Fitting a minibinder to a ribosomal protein acetyltransferase

The surface this binder covers is a stretch of beta strands and neighboring loops, where hydrophobic side chains lie among charged ones and some backbone groups are free to form hydrogen bonds. It belongs to the [ribosomal protein bS18]-alanine N-acetyltransferase of Gallaecimonas.

The target sequence is: MTFSTASPADLPALQFIESHQDYPWSETQLASCFGEGYRVRLLWQDNLTVGFSICQRVLDESTLFNICVLPACRGLGFGKLLMDDLIVEARAAGDSAIFLEVRASNSEAIGLYRRMGFEEVGRRKGYYPTVSTREDALVMRFSLDKV

The starting 63-residue minibinder is: RVVRTATAVFVDADGEEHRVTLLLMSDGKIKVRVNGDPAALSRRLFSDLDNRERLKAIADELR

The two are predicted to dock like this:
Amino acid sequence: MTFSTASPADLPALQFIESHQDYPWSETQLASCFGEGYRVRLLWQDNLTVGFSICQRVLDESTLFNICVLPACRGLGFGKLLMDDLIVEARAAGDSAIFLEVRASNSEAIGLYRRMGFEEVGRRKGYYPTVSTREDALVMRFSLDKV
Amino acid sequence: RVVRTATAVFVDADGEEHRVTLLLMSDGKIKVRVNGDPAALSRRLFSDLDNRERLKAIADELR
Repeated sequence: MTFSTASPADLPALQFIESHQDYPWSETQLASCFGEGYRVRLLWQDNLTVGFSICQRVLDESTLFNICVLPACRGLGFGKLLMDDLIVEARAAGDSAIFLEVRASNSEAIGLYRRMGFEEVGRRKGYYPTVSTREDALVMRFSLDKV
Repeated sequence: RVVRTATAVFVDADGEEHRVTLLLMSDGKIKVRVNGDPAALSRRLFSDLDNRERLKAIADELR
């Protein structure tokens, strides 16, 4: 397993992985994440891109905006690897915290984030659309202050 | 722990105004809040290069 930092040339790989999500970002949204403050990371298994993360740093704080693992690769600990990569970089950069938003129904992702040390710090009612209505977002935070 | 603060109004891509507060902490790090929420959750506001440059300028003056 290896990581690389994505460039705009990697947009097709991002789109391919993202297209398997229930609520995929548009090509324009993905393309907008290649600038100052952004960090897009690819996770490789041999010659295959199996997942990615998209993060933005604003001054001394970072936010995970999107994290995806190919459906066939889920349950293999790759989500944790992407999160570890983010935490290592945020710590090395001197961030005080990492934030994320997650659908309240995504119990597996929430469980992973909690095990890694993220804590719920807020809730945005009706933030995410669903097929028939809207769903709350949990706002979670990982503190780096003590290190 | 808060040493100094600065507040300014920023405009997003839709033309909506947001109150942005920078909090200089005693360890020299800055926390950023947009309408009370962490600024890092305001992707649209700070995807704008002009807004990012303005934020950095305010942070530099605050430090």

All structures and binding effects here are predictions from modelled interfaces, not measurements. Each design adds substitutions to the best binder so far, called the template. Substitutions always refer to the binder, and because they come in groups, explanations for any one of them are inferences.

Is predicted binding stronger or weaker with p.Pro38Gln, p.Arg43Ser, p.Arg52Asn and p.Arg63Lys? In the binder's long loop, Pro38 touches target Phe99, and Arg43 touches target Trp25 and Phe65. Helix residue Arg52 meets the target's Glu36 and Arg57 backbone, while terminal Arg63 forms a salt bridge with target Asp60. Much weaker, the prediction says. No reliable bound arrangement emerges, so contacts cannot explain the loss, and the starting binder remains the template.

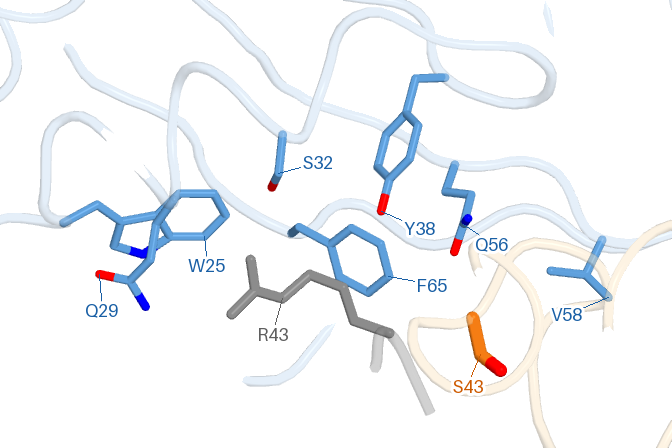
The p.Arg43Ser substitution is overlaid on the earlier pose, with the old side chain gray, the new one orange, and target residues including Trp25 and Phe65 blue. These views use one predicted model apiece and draw its polar contacts as dashes; only those that persist from model to model count as bonds in the text.

What do p.Lys31His, p.Arg33Lys and p.Asp37Leu do to predicted affinity? On the binder's third strand, Lys31 grazes target Glu61 and Asp145, and Arg33 forms a salt bridge with that glutamate. Loop residue Asp37 forms another with target Arg124. They raise it in the model, and this design becomes the template. His31 brushes target Glu61 and Ser96, Lys33 has no lasting partner, and Leu37 rests against target Arg124. Both salt bridges are gone, suggesting they were dispensable. Arginine's long hydrocarbon stem can make a reasonable neighbor for leucine.

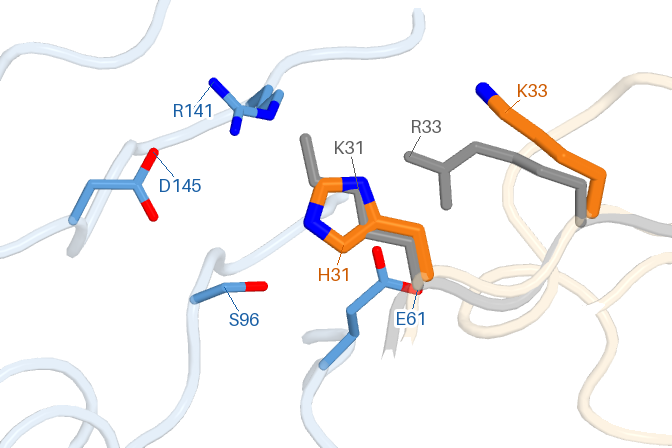
The p.Lys31His and p.Arg33Lys substitutions appear near target Glu61, Ser96 and Asp145.

Do p.Arg52Lys and p.Leu55Phe make the modelled binder less effective? Both sit in the helix, where Arg52 contacts target Glu36 and Arg57, and Leu55 leans on target Leu59. Yes, it is predicted to bind far less effectively, and the template stays. The binder adopts a different pose, with neither new residue keeping steady contact. The bulkier phenylalanine may fit poorly beside target Leu59.

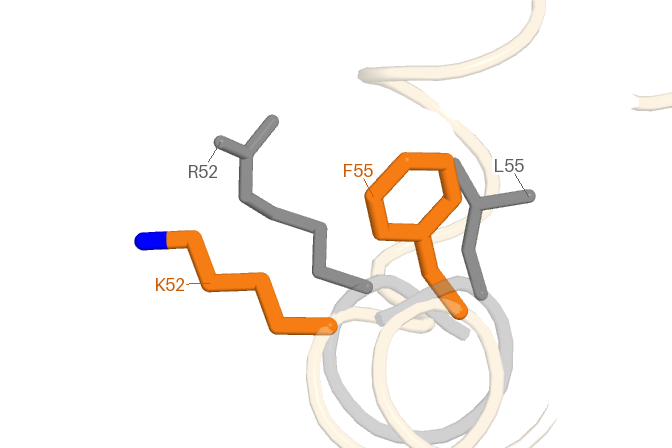
The p.Arg52Lys and p.Leu55Phe substitutions are shown with the old binder overlaid on the new pose.

Do p.Lys29Arg, p.Ile30Arg and p.Leu41Ile strengthen the computed hold? Strand residue Lys29 touches target Asp60 and hydrogen bonds to the target's Gly94 backbone. Ile30 lies against target Leu59 and makes a backbone hydrogen bond to Asp60, while loop residue Leu41 contacts target Glu101 and Val139. No, predicted binding gets much weaker, and the design is dropped. Arg29 moves to target Ser96, and Ile41 makes only glancing contacts. Arg30 keeps its predecessor's contacts and adds a salt bridge to target Asp60, but binder Arg63 loses its own, so the new charge may merely displace an existing partner.

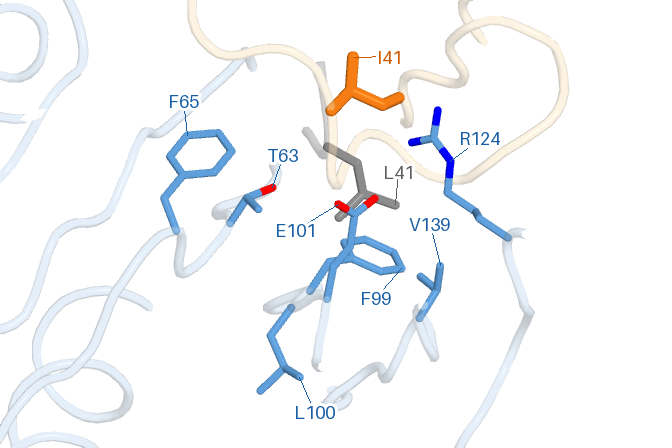
The p.Leu41Ile substitution is shown among target Thr63, Phe65, Glu101 and Val139.

Following p.Leu22His and p.Leu37Met, how does predicted binding compare with the template's? Leu22, on the second strand, grazes target Leu59, and Leu37 rests on target Arg124. The design is expected to bind worse and is set aside. Both replacements keep those contacts, and binder His31 settles against target Glu61, so the contacts offer no clear explanation.

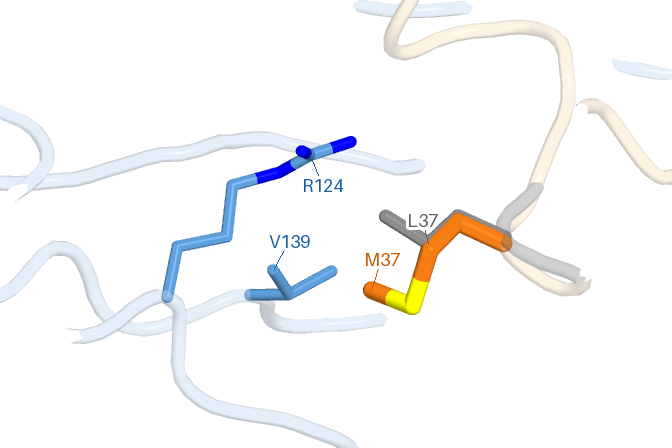
The p.Leu37Met substitution sits beside target Arg124 and Val139.

Would p.Leu41Asp, p.Ser47Asn and p.Lys56Arg leave the target bound more firmly in the model? Leu41 touches target Glu101 and Val139, loop residue Ser47 hydrogen bonds to target Tyr38, and helix residue Lys56 has no consistent partner. No, about as firmly by prediction, so the template is unchanged. Asp41 puts a negative charge near target Glu101, and binder Ala40 loses its backbone bond to target Thr63. Meanwhile, Asn47 bonds to target Tyr38 and Gln56, and Arg56 stays unengaged. Gains and losses may cancel.

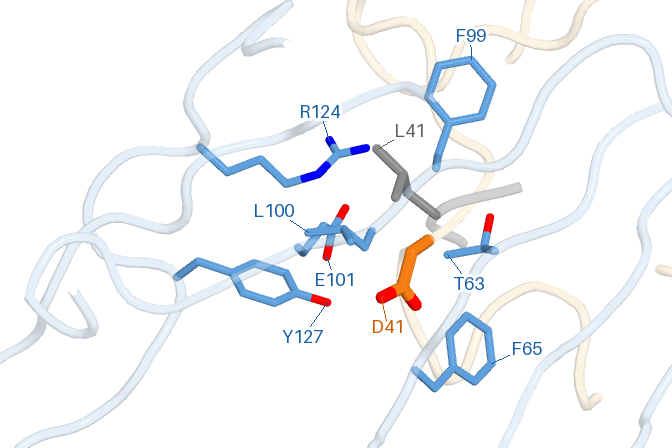
The p.Leu41Asp substitution is shown with target Thr63, Phe65, Glu101 and Arg124.

Stronger or weaker: which describes predicted binding after p.Leu41Ala and p.Arg52Met? Leu41 lies against target Glu101 and Val139, and Arg52 meets the target's Glu36 and Arg57 backbone. Stronger, according to the model, and both substitutions enter the template. The pose shifts, with Ala41 nestling against target Thr63 and Phe65, while Met52 keeps only the contact with target Glu36. Binder Pro38 now reaches target Val121, Ser42 bonds to target Arg124, and Arg43 trades target Phe65 for Tyr127. Although some other contacts lapse, the smaller alanine may let the whole loop seat better.

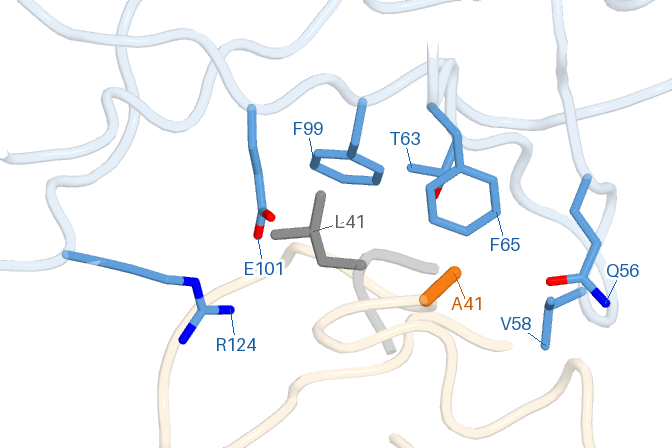
The p.Leu41Ala substitution appears among target Thr63, Phe65, Phe99 and Glu101.

What happens to computed affinity with p.Phe46Met and p.Ala59Trp? Loop residue Phe46 covers target Val58 and makes a backbone hydrogen bond to target Gln56, while helix residue Ala59 touches target Leu59. Predicted affinity falls sharply, and neither substitution is kept. The model finds no dependable placement for the binder. Tryptophan could crowd a space that suits alanine, and losing the phenylalanine ring could also matter.

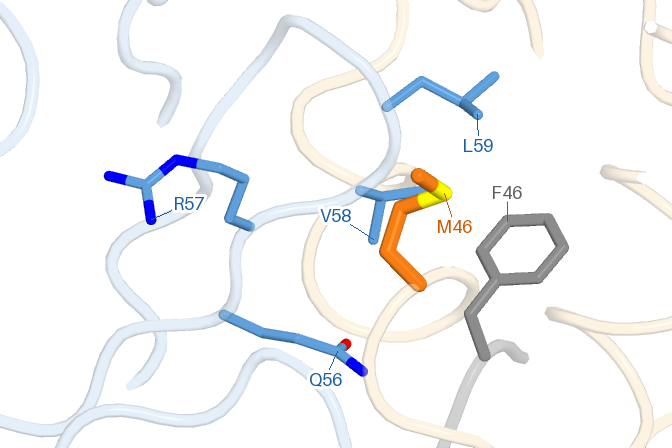
The p.Phe46Met substitution is overlaid on the earlier pose near target Gln56, Val58 and Leu59.

Do p.Arg1Met, p.Met25Gln, p.Asn35Asp and p.Ala40Pro render the binder less effective in the model? Terminal Arg1, strand residue Met25 and loop residue Asn35 have no stable target contacts, and Ala40 only skims target Glu61 and Thr63. No, it is predicted to bind more effectively, and all four carry forward. Pro40 fits against target Val58, Glu61 and Phe99. Asp35 grazes target Arg124, Met1 and Gln25 remain unengaged, and binder Arg44 loses a bond to the target's Gln29 backbone. Proline is a plausible contributor, since it adds nonpolar contact and restricts loop motion, but its effect is not isolated.

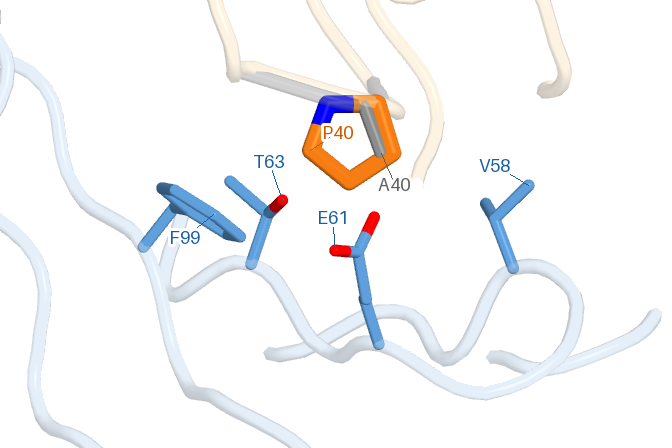
The p.Ala40Pro substitution is shown with target Val58, Glu61, Thr63 and Phe99.

Is the modelled grip strengthened by p.Lys29Glu, p.Pro38Asp, p.Ala39Val and p.Arg43Lys? Lys29 contacts target Asp60 and Gly94, Pro38 covers target Phe99 and Val121, Ala39 skims target Glu101, Arg124 and Val139, and Arg43 touches target Tyr127. No, predicted binding is far weaker, and the template stands. Val39 gains closer contact and Lys43 keeps its partner, but Glu29 loses the bond to target Gly94 and Asp38 loses target Val121. Placing one acid beside target Asp60 and another against target Phe99 is probably unfavorable.

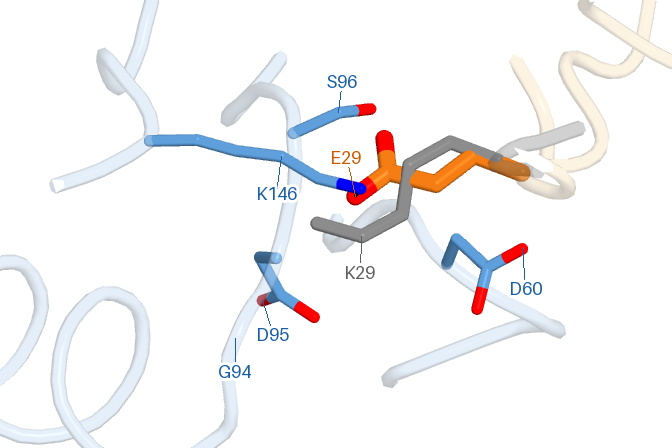
The p.Lys29Glu substitution appears near target Asp60, Gly94 and Asp95.

How does modelled binding compare with the template's after p.Thr5Arg, p.Pro38Gly, p.Ala41Asp and p.Ser42Ala? Thr5, on the first strand, has no regular target partner. Pro38 meets target Phe99 and Val121, Ala41 meets target Thr63 and Phe65, and Ser42 bonds to target Arg124. Predicted binding is far worse, and the design is discarded. Its placement is too uncertain to read contacts from, though glycine may loosen the loop and alanine lacks serine's hydrogen-bonding hydroxyl.

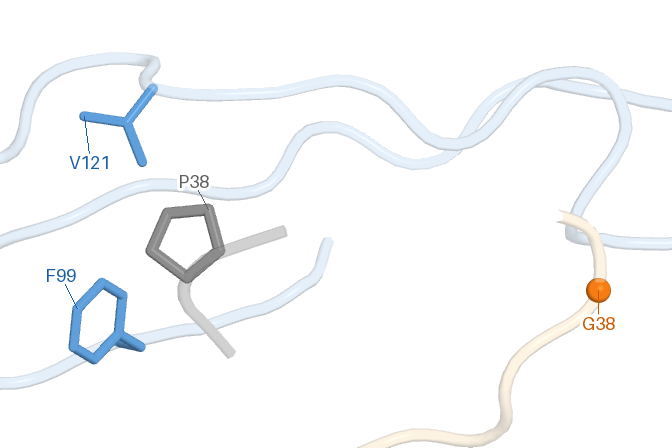
The p.Pro38Gly substitution is overlaid on the earlier pose beside target Phe99 and Val121.

Is the target expected to be held more firmly with p.His31Lys, p.Ala39Val and p.Ala41Pro? His31 rests on target Glu61, Ala39 brushes target Glu101, Arg124 and Val139, and Ala41 touches target Thr63 and Phe65. No, less firmly in the prediction, so the template remains. Lys31 still touches target Glu61 but approaches the target's positive Arg141, and Val39 makes only light contact. Pro41 adds target Glu101, while binder Pro40 loses target Val58 and Glu61. Charge repulsion and a reshaped loop could both contribute.

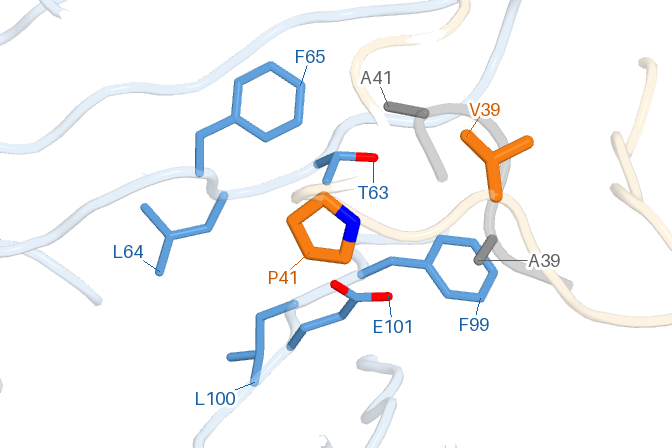
The p.Ala41Pro and p.Ala39Val substitutions appear near target Thr63, Phe65 and Phe99, with the old binder overlaid on the new pose.

Does computed binding come out stronger or weaker with p.Val32Thr, p.Val34Ser and p.Phe46Arg? The two strand valines make backbone hydrogen bonds to target Glu61 and Arg124, respectively, and Phe46 engages target Gln56 and Val58. Far weaker, the model says, and nothing is carried forward. There is no trustworthy pose to inspect. Polar replacements might destabilize the strand, and arginine may be a poor partner for target Val58.

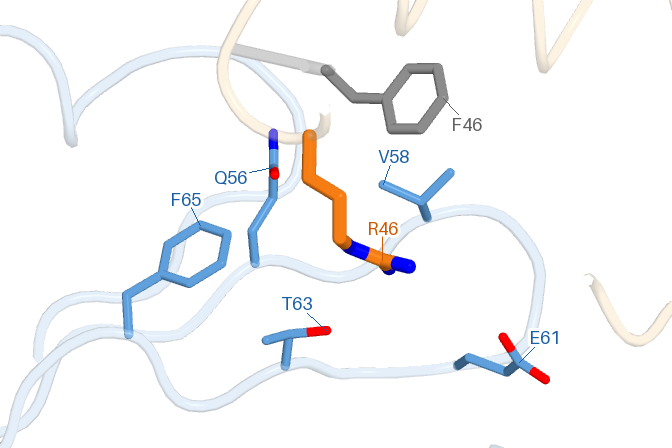
The p.Phe46Arg substitution is shown with target Gln56, Val58 and Glu61.

What do p.Ala41Tyr and p.Phe46Trp do to expected affinity? Ala41 sits against target Thr63 and Phe65, and Phe46 contacts target Gln56 and Val58. They lower it in the model, leaving the template in place. Trp46 preserves the old contacts, but Tyr41 merely grazes target Arg124. Binder Pro38 also loses target Phe99, and Pro40 loses target Glu61, suggesting that the added bulk unseats the loop.

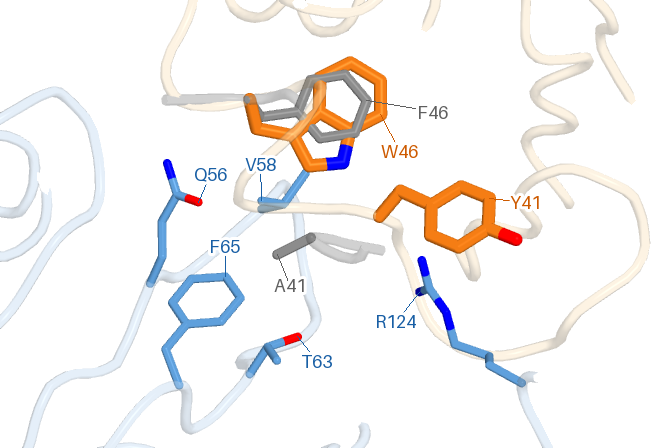
The p.Ala41Tyr and p.Phe46Trp substitutions appear with target Val58, Thr63, Phe65 and Arg124.

Is the binder predicted to be less effective with p.Lys29Tyr, p.Val34Leu, p.Ser42Asn and p.Leu55Gly? Lys29 meets target Asp60 and Gly94, Val34 and Ser42 both hydrogen bond to target Arg124, and Leu55 touches target Leu59. Yes, computed binding is far poorer, and the template is retained. No convincing complex forms in the model, so the cause is unclear. Glycine does remove a hydrophobic side chain and tends to destabilize helices.

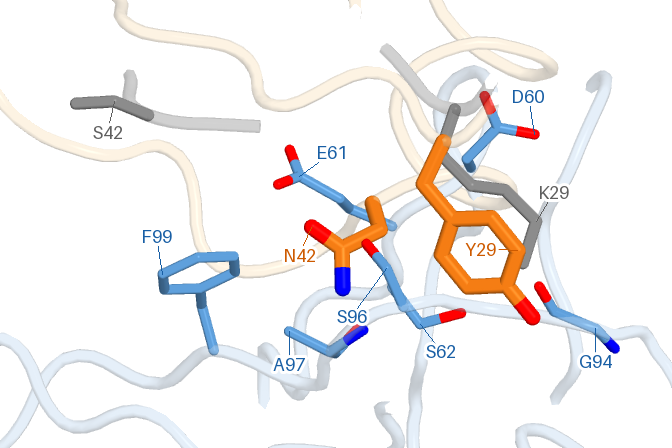
The p.Lys29Tyr and p.Ser42Asn substitutions are overlaid on the earlier pose with target Asp60, Gly94 and Phe99.

Do p.Ala41Leu, p.Ser42Ile, p.Ser47Asn and p.Arg63Asn strengthen the predicted hold? Ala41 touches target Thr63 and Phe65, Ser42 bonds to target Arg124, Ser47 bonds to target Tyr38, and Arg63 pairs with target Asp60. No, modelled binding gets much weaker, and the design is not kept. Leu41 returns to target Glu101 and Val139, Ile42 loses the hydrogen bond, and Asn63 loses the salt bridge. Asn47 adds bonds to target Ser32, apparently too little to compensate.

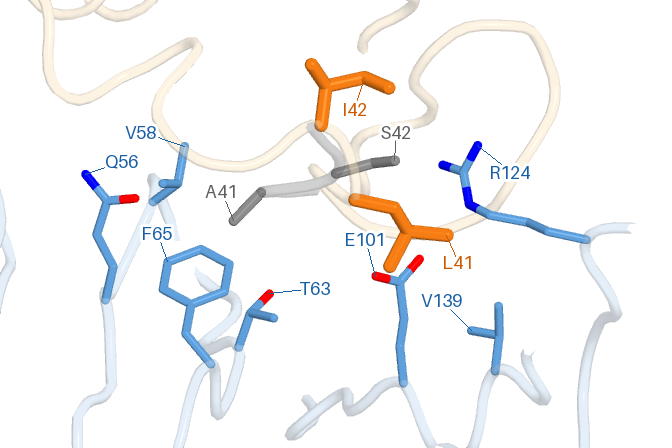
The p.Ala41Leu and p.Ser42Ile substitutions are shown among target Thr63, Phe65, Glu101 and Arg124.

The best design overall combines p.Arg1Met, p.Met25Gln, p.Lys31His, p.Arg33Lys, p.Asn35Asp, p.Asp37Leu, p.Ala40Pro, p.Leu41Ala and p.Arg52Met. It is predicted to bind far better than the starting binder, with a confidently modelled interface.

Its sequence is: MVVRTATAVFVDADGEEHRVTLLLQSDGKIHVKVDGLPAPASRRLFSDLDNMERLKAIADELR

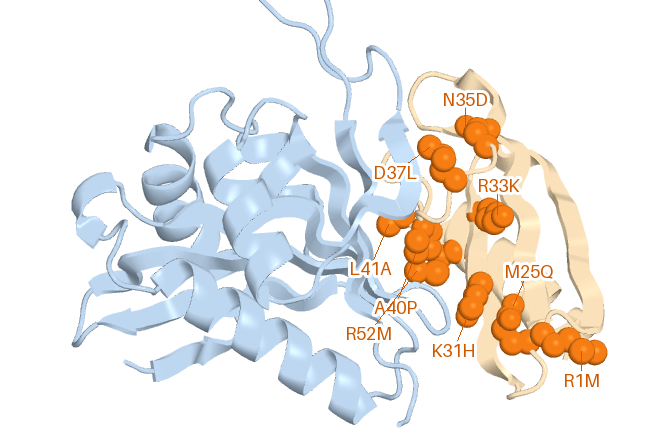
The final complex shows the target in pale blue and the binder in pale orange, with side chains that differ from the start as orange spheres.

Against this target, the predictions favor a strand whose backbone, at binder positions 30, 32 and 34, bonds to target Asp60, Glu61 and Arg124. They favor aliphatic side chains around target Leu59, supplied by binder Leu22, Ile30, Leu55 and Ala59, and positive ones near target Asp60, supplied by Lys29 and Arg63. Charge appears optional at binder positions 37 and 52, where leucine and methionine serve.

In the binder's long loop, the favored pattern is proline at 38 and 40 against target Phe99, a small alanine at 41 against target Thr63 and Phe65, serine at 42 bonding to target Arg124, phenylalanine at 46 over target Val58, and a small polar residue at 47 for target Tyr38. With the caution that no substitution is tested alone, the predictions argue against replacing binder Pro38, Ser42 or Phe46, putting bulk at 41, removing the positive charges near target Asp60, or greatly changing the size or polarity of the side chains around target Leu59.